# Side-chain changes in a minibinder against an Hpt domain-containing protein

The target is an Hpt domain-containing protein from Oscillospiraceae.

Target sequence: MTTREFYESIGASYDSVLVRFGSEKMITKFAKRFADDTTFQDMCKALEEKNAKEAFRMAHTLKGICSNLGFDELYKASYDLTEDLRDGELSGYEQDYEKVCEKYKIVYDSVTKIDN

Starting binder: MTREEKERLVLEALAVVPPAIEDEEFRADVRGAIEYRLRRVREGGGAGIPSAEELRQFFRFLRFTVAFYVEDQDVLDFLSDLARRAH

Backbone model:
């Protein structure tokens, strides 16, 4: 699929991202690098280990990555999870965590299909 | 921000950031992205003169991407400063 088709498939605005980046080549390069980023996995591990501070840090980092790459739906989900974890409490986050996992899978599966 | 202030920020980025990148392909990509905005500041082409907000997001994007290629904290801090000054 094209980079435009990728952004459309994840519910994001390719035209907004293109205006910011100015180069489809740059967009494609860094969107594809997301598949190698471990932040999501590190966040999941921190939650499994009940490490609230690390989980917050990873959720906040994921939110920043999504902001920079224009992954709008995963950004929104990561934002909500970040706010759930901000005060160090591990209660009330599970629905937002499930949404982050759902949106991450959509982005991950789609980004691996971008043509070189 | 004035057009001249925007031009100065973009010229500072052009002078500092590409020379700090050893990877030839990435350096060319970064130089191209900065030069695109310089042309828009100077000429006001199709997408128009970049807003302060667009420049701020662009410098944040450069910091994000350059960090994969450059470990020099001074360069990364410089990009953070550019983003802050694009206000």
């Amino acid at each position: 699929m094209t980079t435009r088709e990728f952004y459309e498939s994840i519910g994001a605005s390719y035209d907004s991202v293109l205006v910011r980046f100015g180069s489809e080549k740059m967009i494609t390069k860094f969107a594809k690098r997301f598949a190698d980023d471990t932040t999501f996995q590190d966040m999941c591990k921190a939650l499994e280990e009940k490490n609230a501070k690390e989980a917050f840090r990873m959720a906040h980092t994921l939110k920043g990555i999504c902001s920079n790459l224009g992954f709008d739906e995963l950004y929104k989900a990561s934002y909500d999870l970040t706010e759930d974890l901000r005060d160090g409490e591990l209660s009330g986050y599970e629905q937002d965590y499930e949404k982050v996992c759902e949106k991450y899978k959509i982005v991950y599966d789609s980004v691996t299909k971008i043509d070189n | 921000m004035t057009r001249e202030e925007k031009e100065r920020l973009v010229l500072e980025a052009l002078a500092v950031v590409p020379p700090a990148i050893e990877d030839e392909e990435f350096r060319a990509d970064v130089r191209g992205a900065i030069e695109y905005r310089l042309r828009r500041v100077r000429e006001g082409g199709g997408a128009g003169i970049p807003s302060a907000e667009e420049l701020r997001q662009f410098f944040r994007f450069l910091r994000f991407t350059v960090a994969f290629y450059v470990e020099d904290q001074d360069v990364l801090d410089f990009l953070s400063d550019l983003a802050r000054r694009a206000h």

All structures and binding effects described here are computed predictions, not laboratory measurements.

## Candidate 1: R37E+Q57H

With R37E+Q57H, computed binding drops sharply from the starting design, our first baseline. On binder helix 2, R37 hydrogen-bonds to the backbone of target V19, R20 and F21, while Q57 on helix 3 grazes target R20. The candidate has no reliable pose. Glutamate may be a poor neighbor for backbone carbonyl oxygens, but its effect cannot be separated from the histidine's. Neither change is kept.

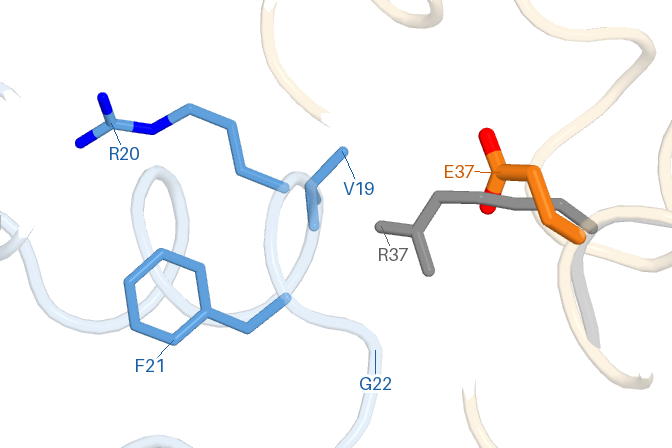
R37E, laid onto the baseline pose beside target V19, R20, F21 and G22, with the old side chain gray, the new one orange and target residues blue. These views use one predicted model apiece and draw its polar contacts as dashes; a bond that most other predictions lack is treated as absent in the text.

## Candidate 2: E53S

E53S leaves computed binding about level. Neither glutamate nor serine at this helix 3 position holds a lasting contact with the target, which probably explains why removing the charge matters so little. The baseline keeps E53.

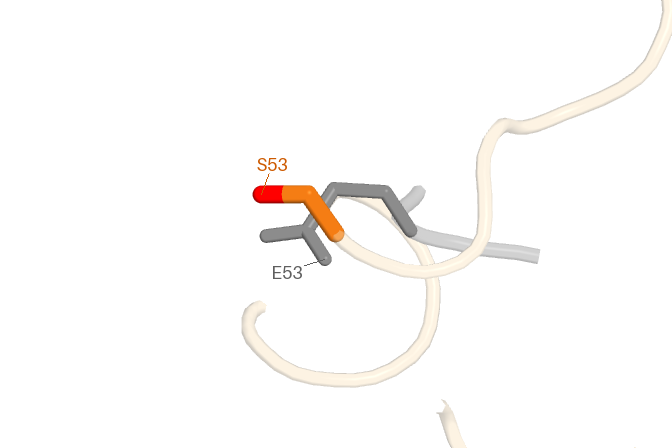
E53S, with no target residue near enough to draw.

## Candidate 3: Q57Y

Q57Y is expected to hurt binding. The binder's glutamine only brushes target R20, and with tyrosine the complex becomes uncertain. A rigid ring may fit this spot less easily than a flexible amide. Q57 stays.

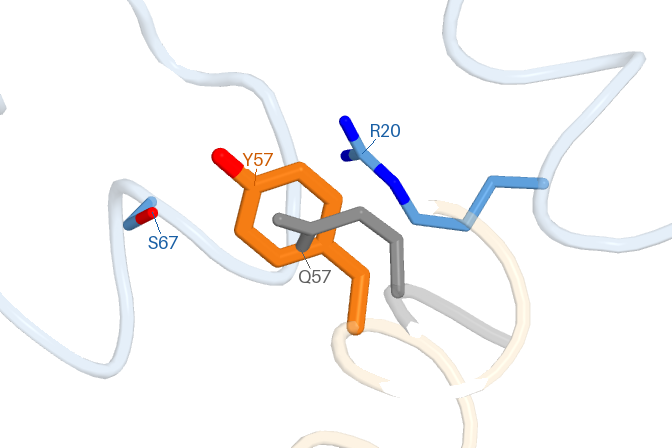
Q57Y near target R20 and S67.

## Candidate 4: Y36H+Y69F

Computed binding goes down with Y36H+Y69F. In the baseline, Y36 on helix 2 rests against target G22, and Y69 on helix 3 against target F30. Histidine offers less surface to cover the glycine, and phenylalanine lacks tyrosine's hydroxyl. Either loss could matter, and no dependable pose is available to inspect. Both tyrosines remain.

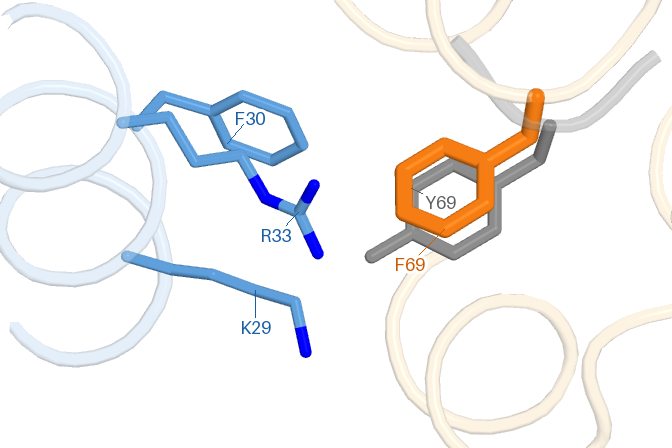
Y69F beside target K29, F30 and R33.

## Candidate 5: F26V

F26V is expected to hurt badly. F26, on binder helix 2, lies against target F30, whereas the valine version cannot be placed with confidence. Valine is also hydrophobic, but is probably too short to replace a contact between rings, and it favors helices less. The baseline stands.

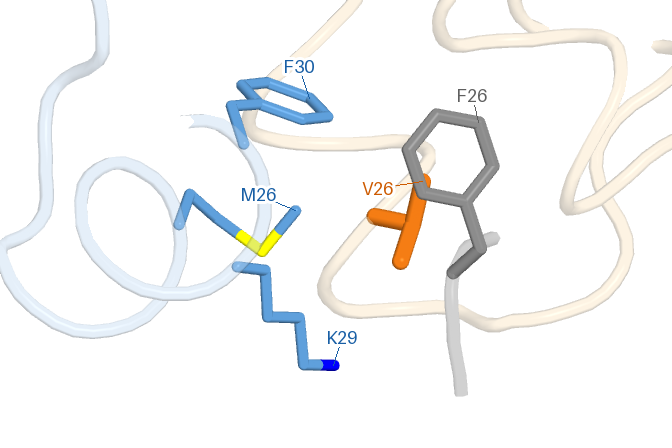
F26V with target M26, K29 and F30.

## Candidate 6: E25Y

E25Y sends computed binding far down. The glutamate on binder helix 2 forms a salt bridge with target K25, which neutral tyrosine cannot do. No clear pose emerges, so the lost charge pairing is a likely but unconfirmed cause. E25 is retained.

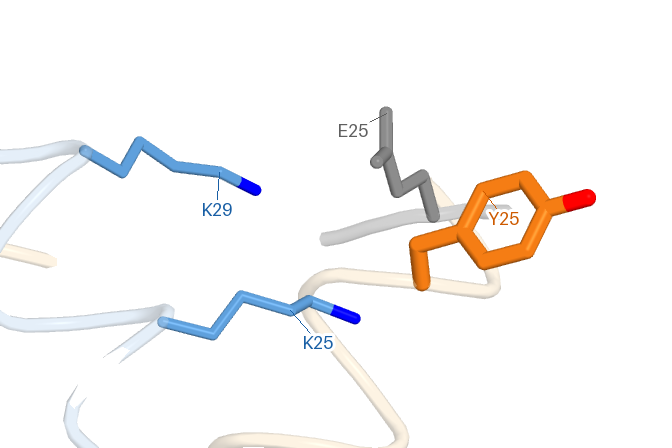
E25Y near target K25 and K29.

## Candidate 7: T65F+Y69V

Together, T65F+Y69V are expected to hurt. Both original residues press against target F30 from neighboring turns of binder helix 3. Enlarging one and shrinking the other may spoil the fit around that ring, though the new pose is too uncertain to tell, and neither change can be blamed alone. The pair is set aside.

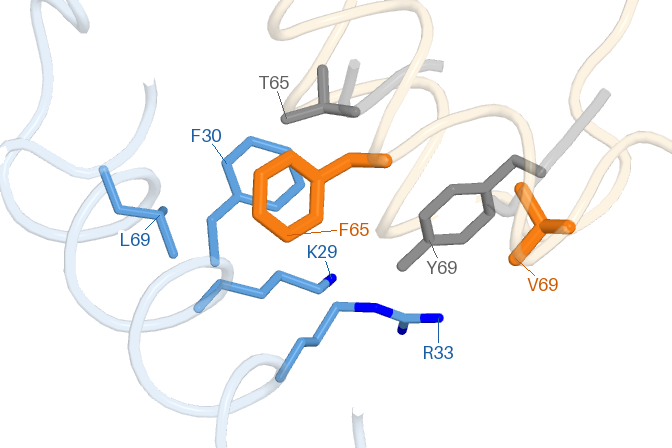
T65F+Y69V among target K29, F30, R33 and L69.

## Candidate 8: E25F

With E25F, computed binding falls steeply. As with tyrosine, a ring replaces the binder's salt bridge to target K25, and the pose is left unresolved. The similar results with and without a hydroxyl suggest that this position needs its negative charge. The glutamate stays.

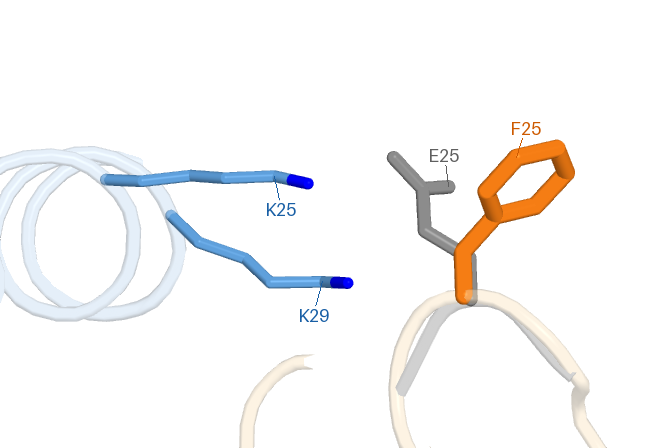
E25F, laid onto the baseline pose beside target K25 and K29.

## Candidate 9: R60L

R60L lowers computed binding. The arginine on binder helix 3 makes only glancing contact with target S67 and N68, and the leucine version has no trustworthy pose. Such light contacts do not explain the loss. The change is dropped.

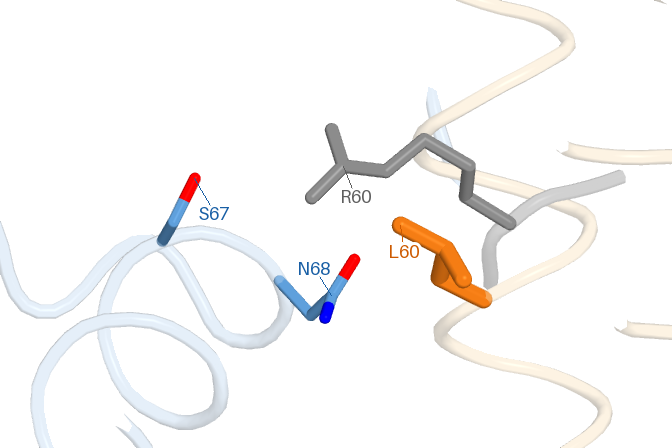
R60L near target S67 and N68.

## Candidate 10: R40I+F61W

R40I+F61W is expected to hurt a great deal. Binder R40, on helix 2, just reaches target V19, while F61, on helix 3, nestles against target F21 and M26. The candidate's placement is uncertain. Tryptophan may be too bulky for that hydrophobic patch, but losing the arginine could also contribute. The baseline is unchanged.

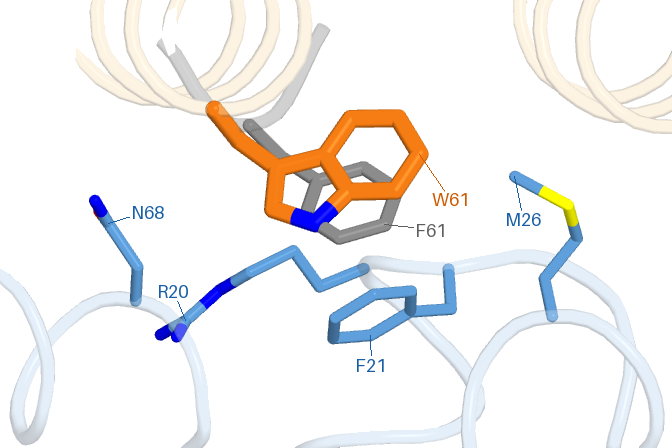
F61W among target R20, F21, M26 and N68.

## Candidate 11: F64Y

Computed binding goes up with F64Y. On binder helix 3, tyrosine sits against target I65, N68 and L69, just as phenylalanine does. The new contacts appear elsewhere: binder R37 leans on target F21, binder E54 meets target R20, and binder Q57 hydrogen-bonds to that same arginine.

A hydroxyl may suit this partly polar site while the ring preserves the packing, perhaps letting the whole binder settle more closely. This candidate becomes the baseline.

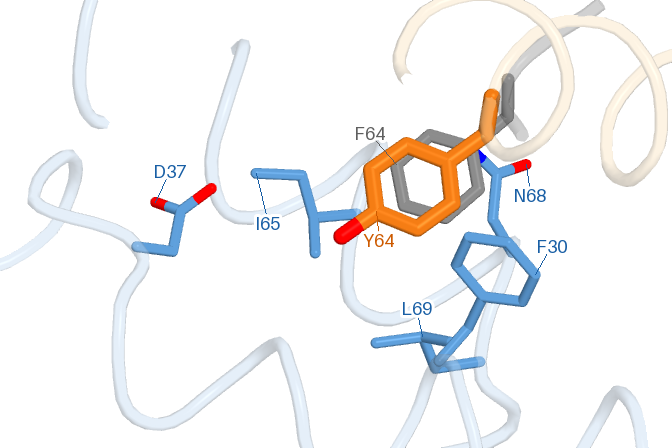
F64Y with target F30, D37, I65, N68 and L69.

## Candidate 12: Y69R

Y69R is expected to hurt. In the current baseline, binder Y69 touches target F30 and hydrogen-bonds to target K29 and R33. Arginine instead puts a positive charge near target R33, where repulsion is likely. The binder shifts, its F26 moving from target F30 to R33. Binder D29 gains a salt bridge with target K29, but binder E25 loses its bridge with target K25. Y69 stays.

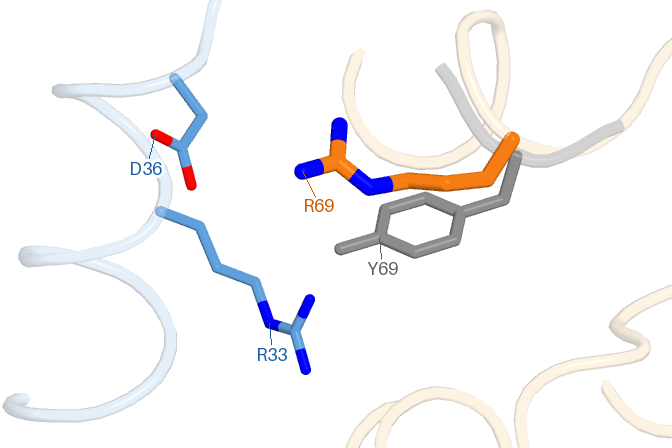
Y69R near target R33 and D36, with the old binder laid onto the new pose.

## Candidate 13: R37F

R37F is expected to help. The binder gives up arginine's hydrogen bonds to the backbone of target V19, R20 and F21, along with its packing against F21, and the new ring lies against target R20. Binder E54 loses touch with R20, but binder V30, F58 and F61 gain contacts with target M26, F21 and I27, respectively.

The added hydrophobic packing plausibly outweighs the hydrogen bonds, whose net worth can be modest when water competes for the same partners. R37F joins F64Y in the baseline.

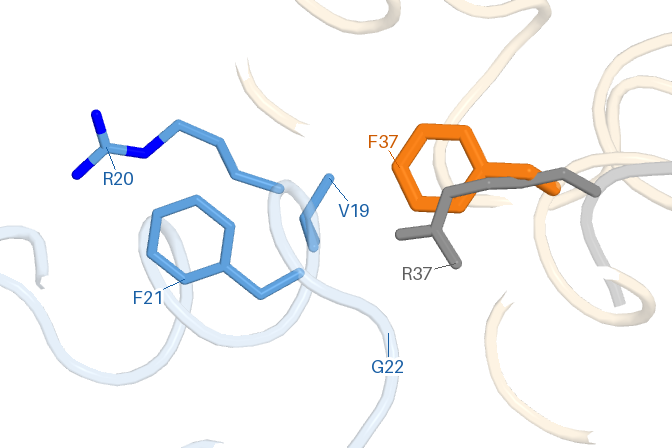
R37F beside target V19, R20, F21 and G22.

## Candidate 14: F68A

F68A brings a large fall in computed binding. From binder helix 3, phenylalanine reaches target F30 and R33, while alanine keeps no stable contact. The pose moves: binder F26 leaves target M26, and binder E25 switches its salt bridge from target K25 to K29. The ring appears to hold the wider interface in register, and it is retained.

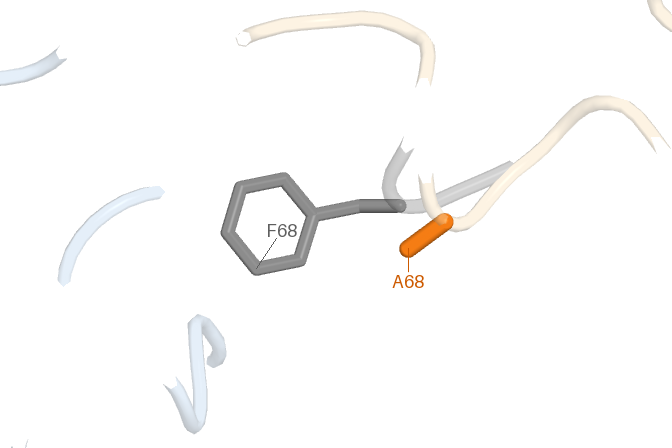
F68A, with the old binder laid onto the new pose and no target residue near enough to draw.

## Candidate 15: V41I+E54G

V41I+E54G raises computed binding. Position 41 on binder helix 2 has no persistent target contact as valine or isoleucine. On helix 3, E54 skims target V19, and glycine has no regular partner. The contacts do not explain the gain, and neither change can be credited alone. Both enter the baseline.

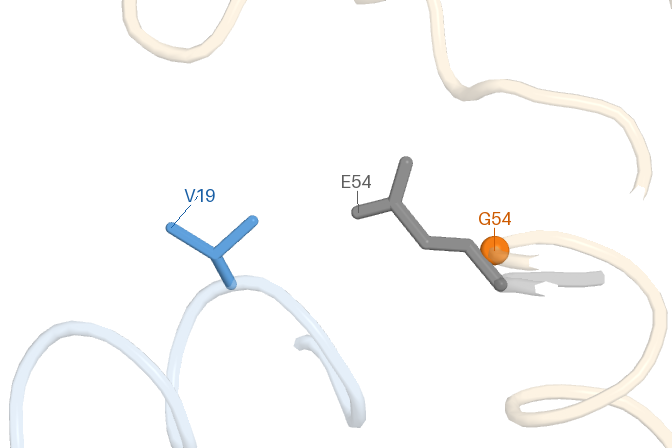
E54G near target V19.

## Candidate 16: T65Y

T65Y is expected to hurt severely. The small threonine on binder helix 3 fits against target M26 and F30. Tyrosine reaches target F30, R33 and L69 and hydrogen-bonds to the F30 backbone, but the binder shifts. Despite further new contacts, including a salt bridge from binder E25 to target K29, binder F26 and V30 both come away from target M26. The larger residue probably gains its own contacts at the expense of helix 2's packing. T65 stays.

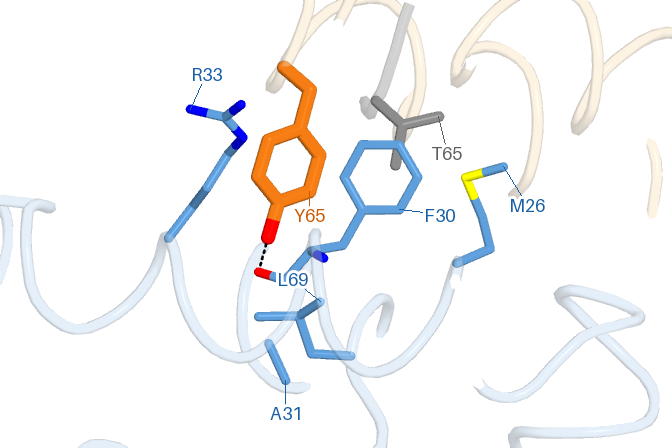
T65Y among target M26, F30, A31, R33 and L69.

## The resulting design: R37F+V41I+E54G+F64Y

Candidate 15 is the best overall, with a confidently modelled interface and computed binding far above the start.

Its sequence: MTREEKERLVLEALAVVPPAIEDEEFRADVRGAIEYFLRRIREGGGAGIPSAEGLRQFFRFLRYTVAFYVEDQDVLDFLSDLARRAH

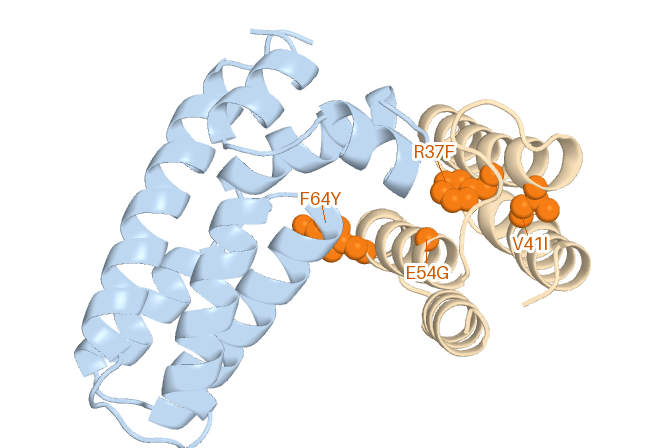
The final complex, with the target pale blue, the binder pale orange and the changes R37F+V41I+E54G+F64Y as orange spheres.

## What this target wants from a binder

The predictions favor two helices that cover the target's hydrophobic F21, M26 and F30. The binder does this with aromatic F26, F58, F61, F68 and Y69, alongside the smaller V30 and T65. Further rings extend the interface: binder Y36 rests on target G22, phenylalanine is preferred at 37 against target R20, and tyrosine at 64 against target I65, N68 and L69. Acidic side chains at binder 25 and 29 pair with target K25.

The predictions disfavor shrinking binder F26 or F68, putting a ring at 25, 57 or 65, replacing R60 with leucine, or bringing a positive charge at 69 close to target R33. Binder I41 and G54 are favored as a pair for reasons the contacts leave open, and position 53 tolerates serine. Above all, the predictions favor side chains that fit their own site while preserving the packing around target M26 and F30.